Designing a minibinder against an ArsR/SmtB family metalloregulator

The target is a metalloregulator, a transcription factor of the ArsR/SmtB family, and the chain shown may be only one domain of it.
Target sequence: MAAKQKSFNMERFFQALGDNTRLRLLNLMGDQELCVCYFVEILGQSQPKISRHLAYLRNAGIVTARRDGKWMHYRIVMPPNEGAAQVLQQMLQWFKEEKTMQADRAKLTKACCMPEKFGTLQGVPLPTPVNSFPILASR
Starting minibinder sequence: DLYDEIEEMFEEIVEEYFDELGEDQFFFLLNNAVIDYFRENGLDDINEDELDDYFDRFDDMMRRVIREIARERRRQ

Folding the sequences together gives this model.
């Protein structure tokens, strides 16, 4: 039982946050579910590299993937540990004041409003609001 | 070498799931397979920068494989 029980791994949680690409991915997700295509377009990194970082976040219990036809969407999920959830929420609030994080979110807004100006986003499902983190919505 | 083995794994994924999955899902599956391969071969403690380099180098190969298989299927 104990050997098979999945438990929150604090070390992996903090290791997952210790990478600039993963922080930028979390910033873009925030309160939205996004197709992988948006991450590739906005961050300008290769899709295999983006997918690896998303898998790292997923294995750390910070994001979840959803299959939608031929698309993959990602969103933040509340970690099962209350302390980790509070850390994540405060980190996302901090990002709202950081210029590079603001620039990434501005690009996302532009891509959502004018997808035809981004060749790789034609026909991609739009981001959808999520409330996977109610504390973020109240703050 | 390693890249040849990863290419073969990716070719199998794309051939098997070509009609069912899109590029995002091919990349999702390959990522899992590469991580498992590294674990099984004692390479699971490679640092993040090396992993990023590997996955960046996979990008052109993966797009080439998808394009070639798509072309082959159109001829059939």
């Amino acid at each position: 039982m104990a050997a098979k029980q999945k438990s929150f791994n604090m070390e992996r949680f903090f290791q997952a946050l210790g990478d600039n690409t993963r922080l930028r991915l979390l910033n873009l997700m925030g309160d939205q579910e996004l197709c992988v295509c948006y991450f590739v377009e906005i961050l300008g990194q290769s899709q295999p590299k983006i997918s690896r970082h998303l898998a790292y976040l997923r294995n750390a219990g910070i994001v979840t993937a959803r299959r939608d036809g031929k698309w993959m969407h990602y969103r933040i999920v509340m970690p099962p540990n209350e302390g980790a959830a509070q850390v994540l929420q405060q980190m996302l609030q901090w990002f709202k004041e950081e210029k590079t994080m603001q620039a990434d979110r501005a690009k996302l807004t532009k891509a959502c409003c004018m997808p035809e100006k981004f060749g790789t986003l034609q026909g991609v499902p739009l981001p959808t609001p999520v409330n996977s983190f109610p504390i973020l919505a109240s703050r | 070498d390693l890249y040849d083995e990863i290419e073969e794994m990716f070719e199998e994924i794309v051939e098997e799931y070509f009609d069912e999955l899109g590029e995002d899902q091919f990349f999702f599956l390959l990522n899992n397979a590469v991580i498992d391969y590294f674990r099984e071969n004692g390479l699971d403690d490679i640092n993040e920068d090396e992993l990023d380099d590997y996955f960046d180098r996979f990008d052109d190969m993966m797009r080439r494989v998808i394009r070639e298989i798509a072309r082959e299927r159109r001829r059939q």
The structures, contacts and binding effects described here are all computed estimates rather than measurements, and experiments would be needed to confirm them.

The first candidate carried one swap, Phe28Arg, in the binder's second helix. Predicted binding was reduced, so the working design remained the starting sequence. Phe28 had packed against the target's Arg58 and Met72. With arginine there, the model did not settle on a reliable placement, so the new contacts cannot be read. A likely reason is that a large apolar ring gave way to a positive charge beside a target arginine.

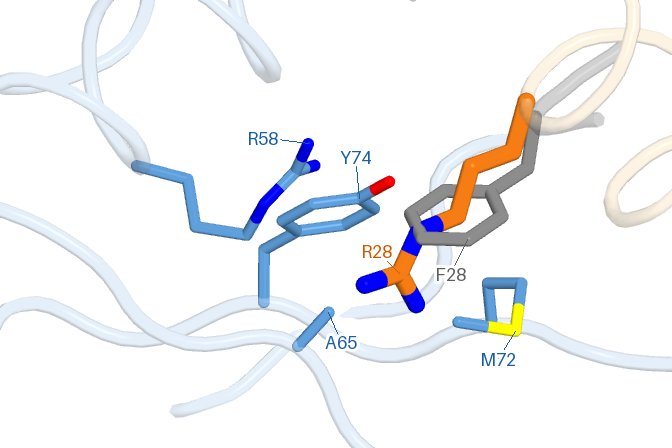
Close-up of Phe28Arg, with the old side chain in gray, the new one in orange and target residues Arg58, Ala65, Met72 and Tyr74 in blue. The close-ups each come from a single predicted structure, whose polar contacts are dashed; some don't hold up in repeat predictions, and the text doesn't count them.

The next candidate combined Leu21Asp, in the loop after the first helix, with Gln25Trp, near the start of the second. Predicted binding was essentially unchanged, and neither swap was kept. Leu21 had sat at the margin of the target's Arg67 and Lys70, and Asp21 stayed only marginally near Lys70. Gln25 had packed on Arg67, Lys70 and Met72 while its side chain hydrogen-bonded to the backbone of Gly69 and Trp71. Trp25 still packed on Arg67 and Met72 but lost those hydrogen bonds. The binder also shifted: Asp24 and Ile35 gained packing, while Glu48 lost its salt bridge with Arg52. These gains and losses may have offset each other, though the pair cannot show what either swap did alone.

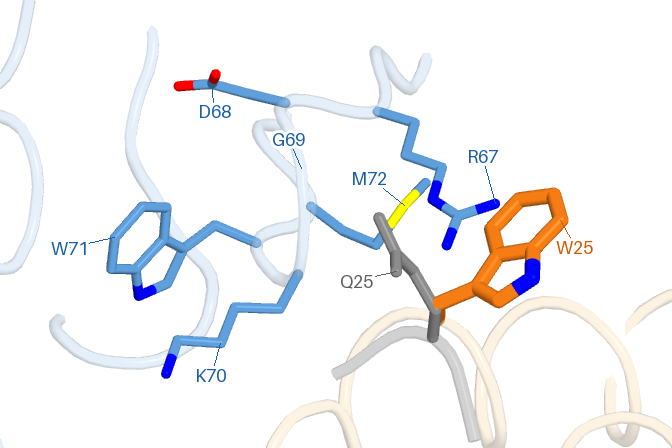
Close-up of Gln25Trp, with target residues Arg67, Asp68, Gly69, Lys70, Trp71 and Met72.

Asp56Glu, a single swap in the third helix, came next. It reduced predicted binding, and Asp56 stayed in the working design. This aspartate had hydrogen-bonded to the target's Ser46 and formed a salt bridge with Lys49. The glutamate version gave no dependable placement to compare. Because the charge is the same in both, the extra length of glutamate is the natural suspect, perhaps because it suited this close pairing less well.

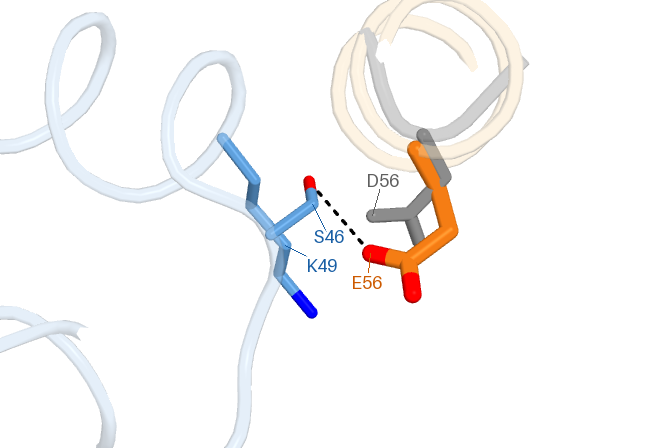
Close-up of Asp56Glu, with target residues Ser46 and Lys49.

Asp19Glu made a similar change near the end of the first helix. Here predicted binding was greatly reduced, and the swap was dropped. Asp19 had only grazed the target's Lys70, and the model could not place the new version with any certainty. The contacts do not explain so large a loss from a swap that preserves the charge.

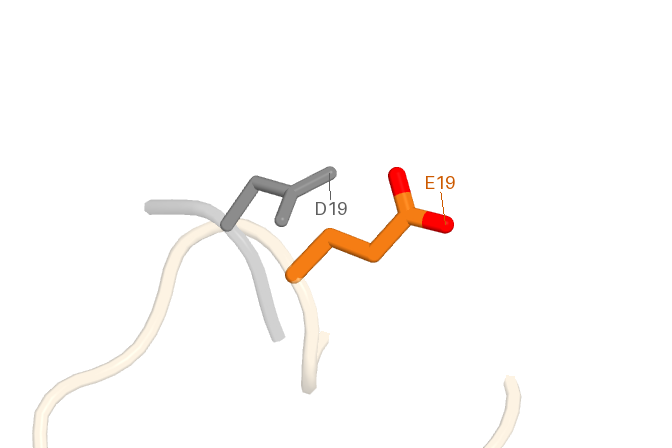
Close-up of Asp19Glu, laid onto the earlier design's pose, with no target residue close enough to be drawn.

Another candidate paired Asn32Trp, in the second helix, with Asp52Glu, in the third. Predicted binding was greatly reduced, and the working design kept both original residues. Asn32 had come only marginally close to the target's Arg58. Asp52 had been far more engaged, with a salt bridge to Arg52, a hydrogen bond to His53 and packing on Lys49. No trustworthy pose emerged for the pair. The bulk of tryptophan or the added length of glutamate could have been at fault, and this candidate cannot separate them.

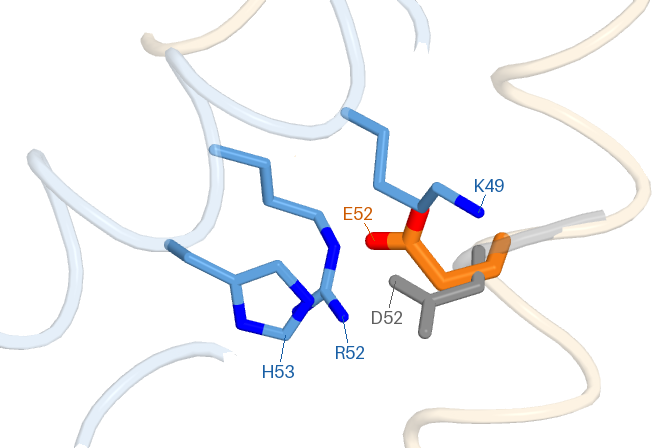
Close-up of Asp52Glu, laid onto the earlier design's pose, with target residues Lys49, Arg52 and His53.

Gln25His returned to position 25 as a single swap. Predicted binding was improved, and His25 was carried forward. The histidine still packed on the target's Arg67, Lys70 and Met72, and it added packing on Trp71. It kept a side-chain hydrogen bond to the backbone of Trp71 but lost the one to Gly69. Nearby, Asp24 now packed on Val36. An aromatic ring that can also hydrogen-bond plausibly suits this mixed patch of apolar and basic residues.

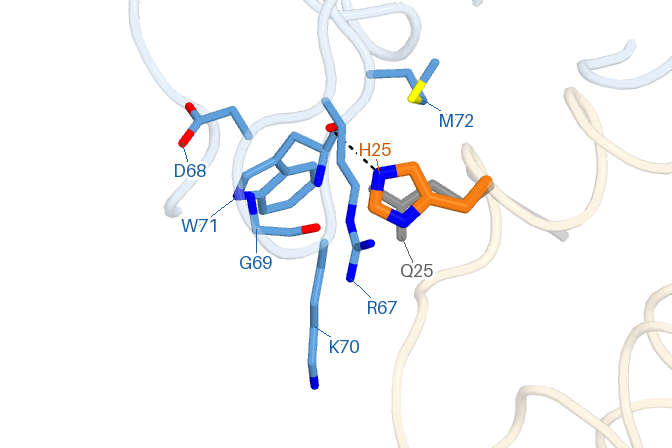
Close-up of Gln25His, with target residues Arg67, Asp68, Gly69, Lys70, Trp71 and Met72.

With His25 in place, a candidate joined Leu21Met, in the loop, to Asp59Glu, late in the third helix. Predicted binding was greatly improved, and both swaps entered the working design. The direct contacts do not explain it: Leu21 had packed on the target's Arg67 and Asp59 on Ser46 and Pro48, yet neither replacement held a lasting contact. The visible gains lay in the second helix, where Phe27 packed on Ser51, Asn32 on Arg58 and Ile35 on Ala55. Against that, Glu48 lost its salt bridge with Arg52 and Leu51 its packing there. Credit belongs to the pair, since neither swap was tried alone.

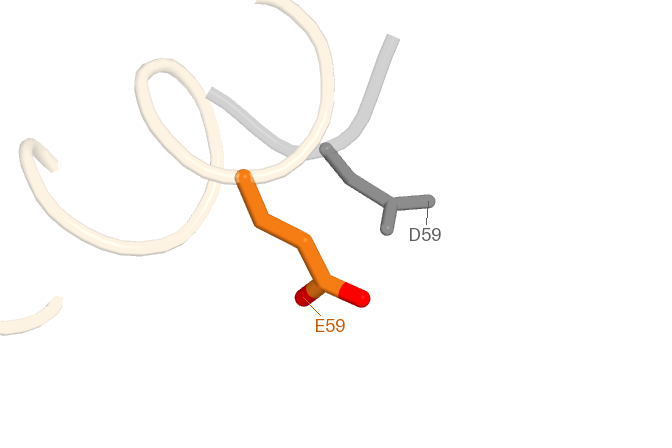
Close-up of Asp59Glu, with the old binder laid onto the new pose and no target residue close enough to be drawn.

Phe27Ile, in the second helix, was then tried together with Ile46Asp, in the loop before the third. Predicted binding was greatly reduced, and neither swap was retained. Ile27 packed on the same target residues as Phe27 had: Gln47, Pro48 and Ser51. Asp46, where the isoleucine had made no lasting contact, gained a salt bridge with Arg12, and its backbone hydrogen-bonded to Gln15. Elsewhere, Glu20 lost its salt bridge with Arg67, and Asp24 its hydrogen bond to the backbone of Met72. Those losses may have outweighed the new charge pairing, but the two swaps were not separated.

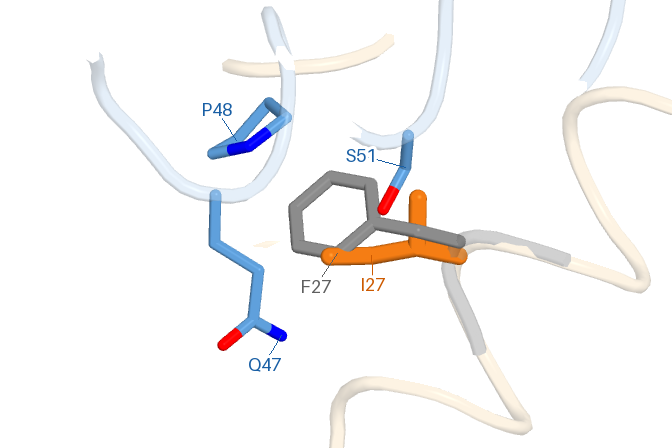
Close-up of Phe27Ile, with target residues Gln47, Pro48 and Ser51.

The following candidate changed two neighbors on the third helix, Leu51Gly and Phe55Leu. Predicted binding was greatly reduced, leaving the working design as it was. Leu51 had packed on the target's Tyr56, and Phe55 on both Arg52 and Tyr56. The altered binder had no pose firm enough to interpret. Glycine has no side chain to offer Tyr56, which may have contributed, although the smaller residue at 55 changed at the same time.

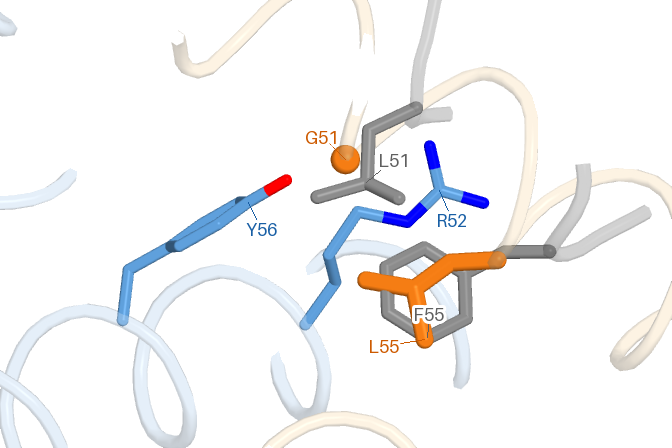
Close-up of Phe55Leu and Leu51Gly, with target residues Arg52 and Tyr56.

Phe28Asn tested a polar residue at position 28. Predicted binding was reduced, and Phe28 was kept. The phenylalanine had packed on the target's Arg58, Ala65 and Met72. Asparagine packed on Val36, Ser51 and Met72 and hydrogen-bonded to Ser51 and Tyr74, so it was far from idle. But the binder shifted, and Glu20 lost its salt bridge with Arg67 while Asp24 lost its hydrogen bond to Gln47. As with arginine earlier, giving up the large apolar ring probably cost more than the new polar contacts returned.

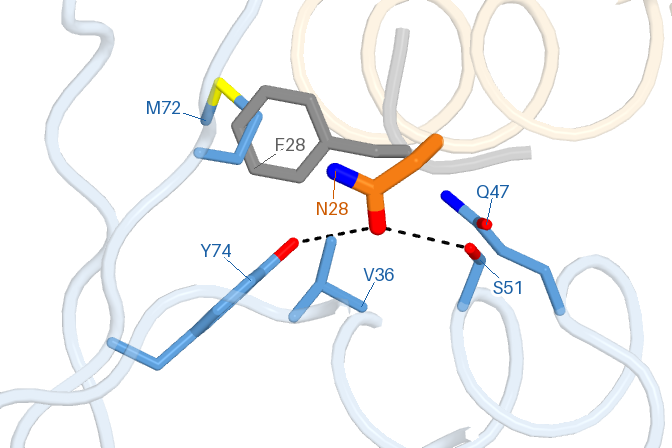
Close-up of Phe28Asn, with the old binder laid onto the new pose and target residues Val36, Gln47, Ser51, Met72 and Tyr74.

Phe55Met and Asp56Glu, side by side on the third helix, made up another candidate. It reduced predicted binding, and neither swap was carried on. Met55 kept the packing on the target's Arg52 but lost that on Tyr56. Glu56 preserved the salt bridge Asp56 had made with Arg52. Glu59 gained a salt bridge with Arg52 as well, whereas Glu20 lost its own with Arg67 and Phe27 its packing on Gln47 and Ser51. Asp56Glu had also lowered the prediction alone in the starting design, so it may have contributed here.

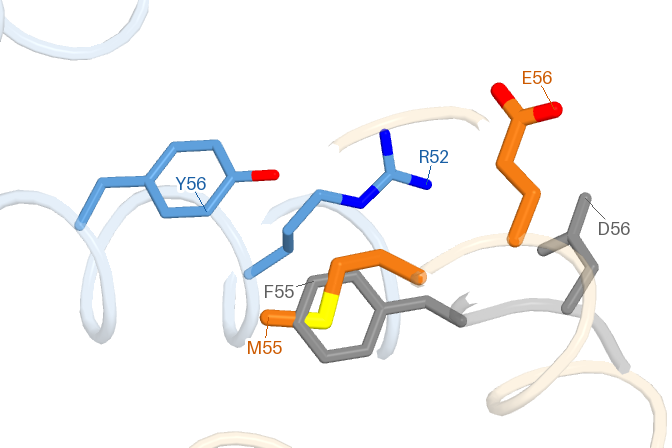
Close-up of Phe55Met and Asp56Glu, with target residues Arg52 and Tyr56.

Asp45Leu, in the loop leading to the third helix, was a single swap. Predicted binding was reduced, and Asp45 stayed. Neither residue held a lasting contact with the target, so the effect was indirect: neighboring Asp44 lost its salt bridge with Arg12, and Asn31 its packing on Ala55. Removing a negative charge from a loop that faces a basic part of the target is one plausible reason.

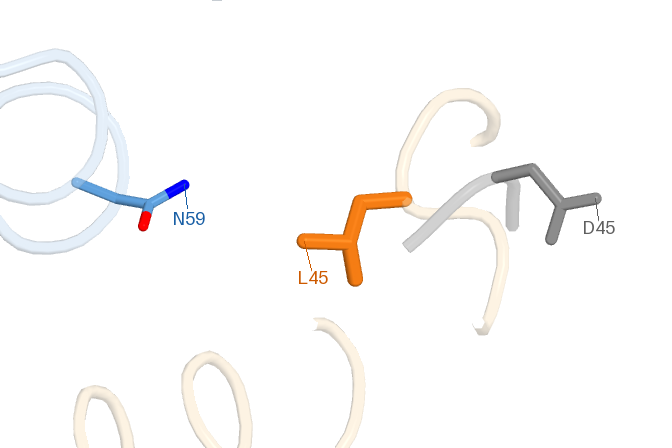
Close-up of Asp45Leu, with the old binder laid onto the new pose and target residue Asn59.

Asp24Leu, in the second helix, and Leu51Phe, in the third, were tried as a pair. Predicted binding was improved, and both were carried forward. Asp24 had been busy, packing on the target's Val36, Trp71 and Met72 and hydrogen-bonding to Gln47 and the backbone of Met72; Leu24 came only marginally near Gln47. Phe51, by contrast, packed on Arg52, Ala55, Tyr56 and Asn59, where Leu51 had reached only Tyr56. The binder shifted, and Tyr17 gained packing and a hydrogen bond at Arg67. The larger aromatic surface at 51 is a reasonable explanation, but the swaps were never separated.

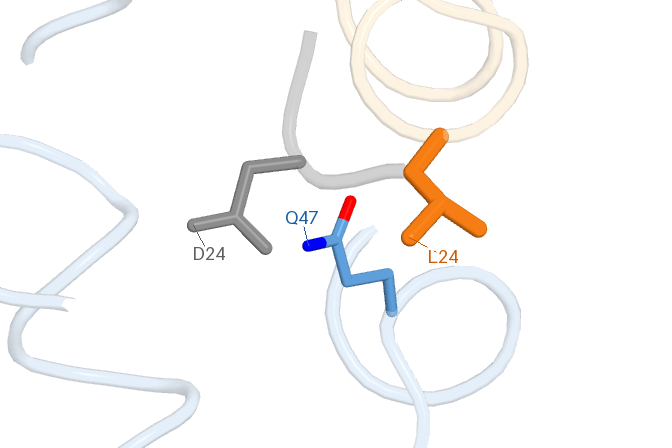
Close-up of Asp24Leu, with the old binder laid onto the new pose and target residue Gln47.

Tyr17Asn then altered the first helix. Predicted binding was about the same, so the working design kept Tyr17. Both residues hydrogen-bonded to the target's Arg67, but only tyrosine also packed on it. The shared polar contact may be what matters most here.

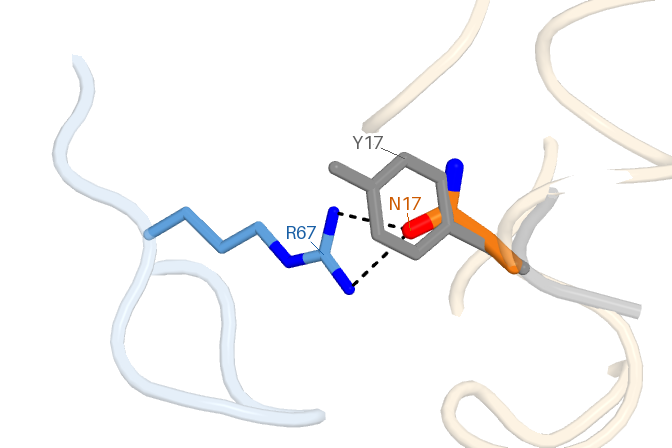
Close-up of Tyr17Asn, with target residue Arg67.

Phe27Val gave position 27 a smaller apolar side chain. It left predicted binding level with the working design, which kept Phe27. The phenylalanine had packed on the target's Pro48, while valine packed on Gln47 and Ser51. The hydrogen bond from the binder's backbone to Ser51 survived. An apolar residue of either size appears sufficient.

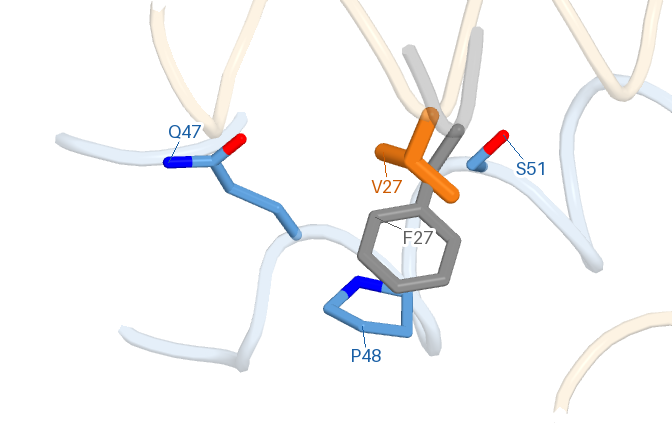
Close-up of Phe27Val, with target residues Gln47, Pro48 and Ser51.

Phe55Met was next tried by itself. There was no real change in predicted binding, and Phe55 remained. Methionine still packed on the target's Arg52, though the backbone hydrogen bond to that residue was lost, as was Phe51's packing on it. Both side chains are sizeable and apolar, which may be why they proved interchangeable.

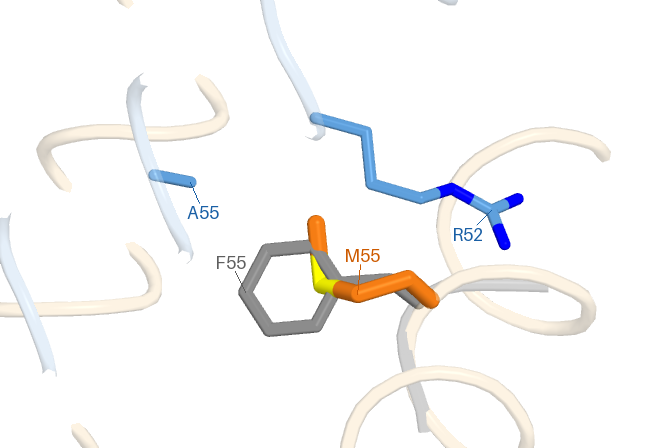
Close-up of Phe55Met, with target residues Arg52 and Ala55.

One more candidate combined Phe28Ser, in the second helix, with Ile46Asp, in the loop. Predicted binding was greatly reduced, and both swaps were rejected. Phe28 had packed on the target's Val36, Gln47, Ile50, Ser51, Leu54 and Met72. Ser28 kept only Met72 from that group, adding hydrogen bonds to Tyr74 and, through its backbone, Ser51. Asp46 formed a salt bridge with Arg12 but also lay close to the target's Glu11, a like charge. Loss of the apolar ring probably hurt, but the share due to Asp46 is unknown.

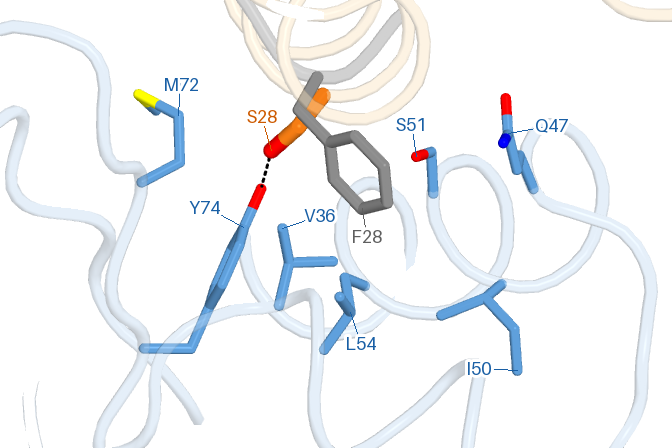
Close-up of Phe28Ser, with target residues Val36, Gln47, Ile50, Ser51, Leu54, Met72 and Tyr74.

The best design overall was therefore the working design that carried Leu21Met, Asp24Leu, Gln25His, Leu51Phe and Asp59Glu. Its predicted binding was greatly improved over the starting sequence.
Final minibinder sequence: DLYDEIEEMFEEIVEEYFDEMGELHFFFLLNNAVIDYFRENGLDDINEDEFDDYFDRFEDMMRRVIREIARERRRQ

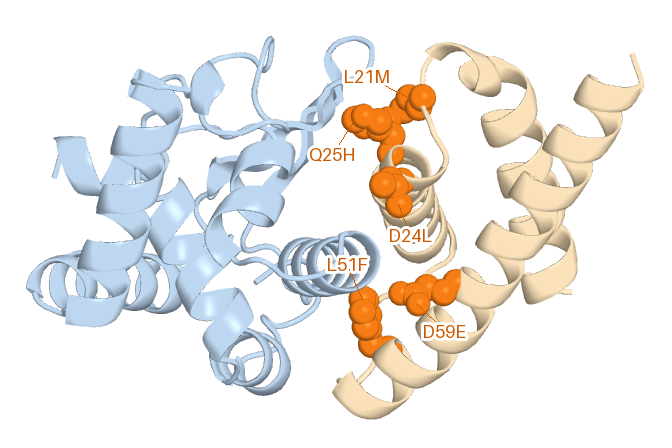
The whole final complex, with the target in pale blue, the binder in pale orange and the side chains that differ from the start as orange spheres.

What the predictions favor is an apolar core on this target, ringed by negative charge. Binder position 28 wants a large apolar ring against Val36, Ile50, Leu54 and Met72: arginine and asparagine each lowered the prediction alone, and serine did so in a pair. Position 51 seems to want bulk against Ala55 and Tyr56, with phenylalanine favored and glycine best avoided, though both came with a second swap. Positions 27 and 55 need something apolar but were tolerant, since valine at 27 and methionine at 55 each held level alone.

The target's basic residues call for acids. In the final model, Asp52, Asp56 and Glu59 paired with Arg52, Glu48 with Arg22, Glu20 with Arg67 and Asp44 with Lys6. Length mattered as well as charge: glutamate did worse than aspartate at 19 and 56, and perhaps at 52, where it was tested only beside another swap. At 59, glutamate arrived with Met21 in a much better candidate, so its own value is unproven. Asp45 is worth keeping, while aspartate at 46 is a risk, having appeared in two poor pairs but never alone.

At position 25, histidine is the favored choice near Trp71 and Met72. Position 17 needs little more than a polar partner for Arg67. Leucine at 24 was accepted alongside Phe51, but its separate effect remains open.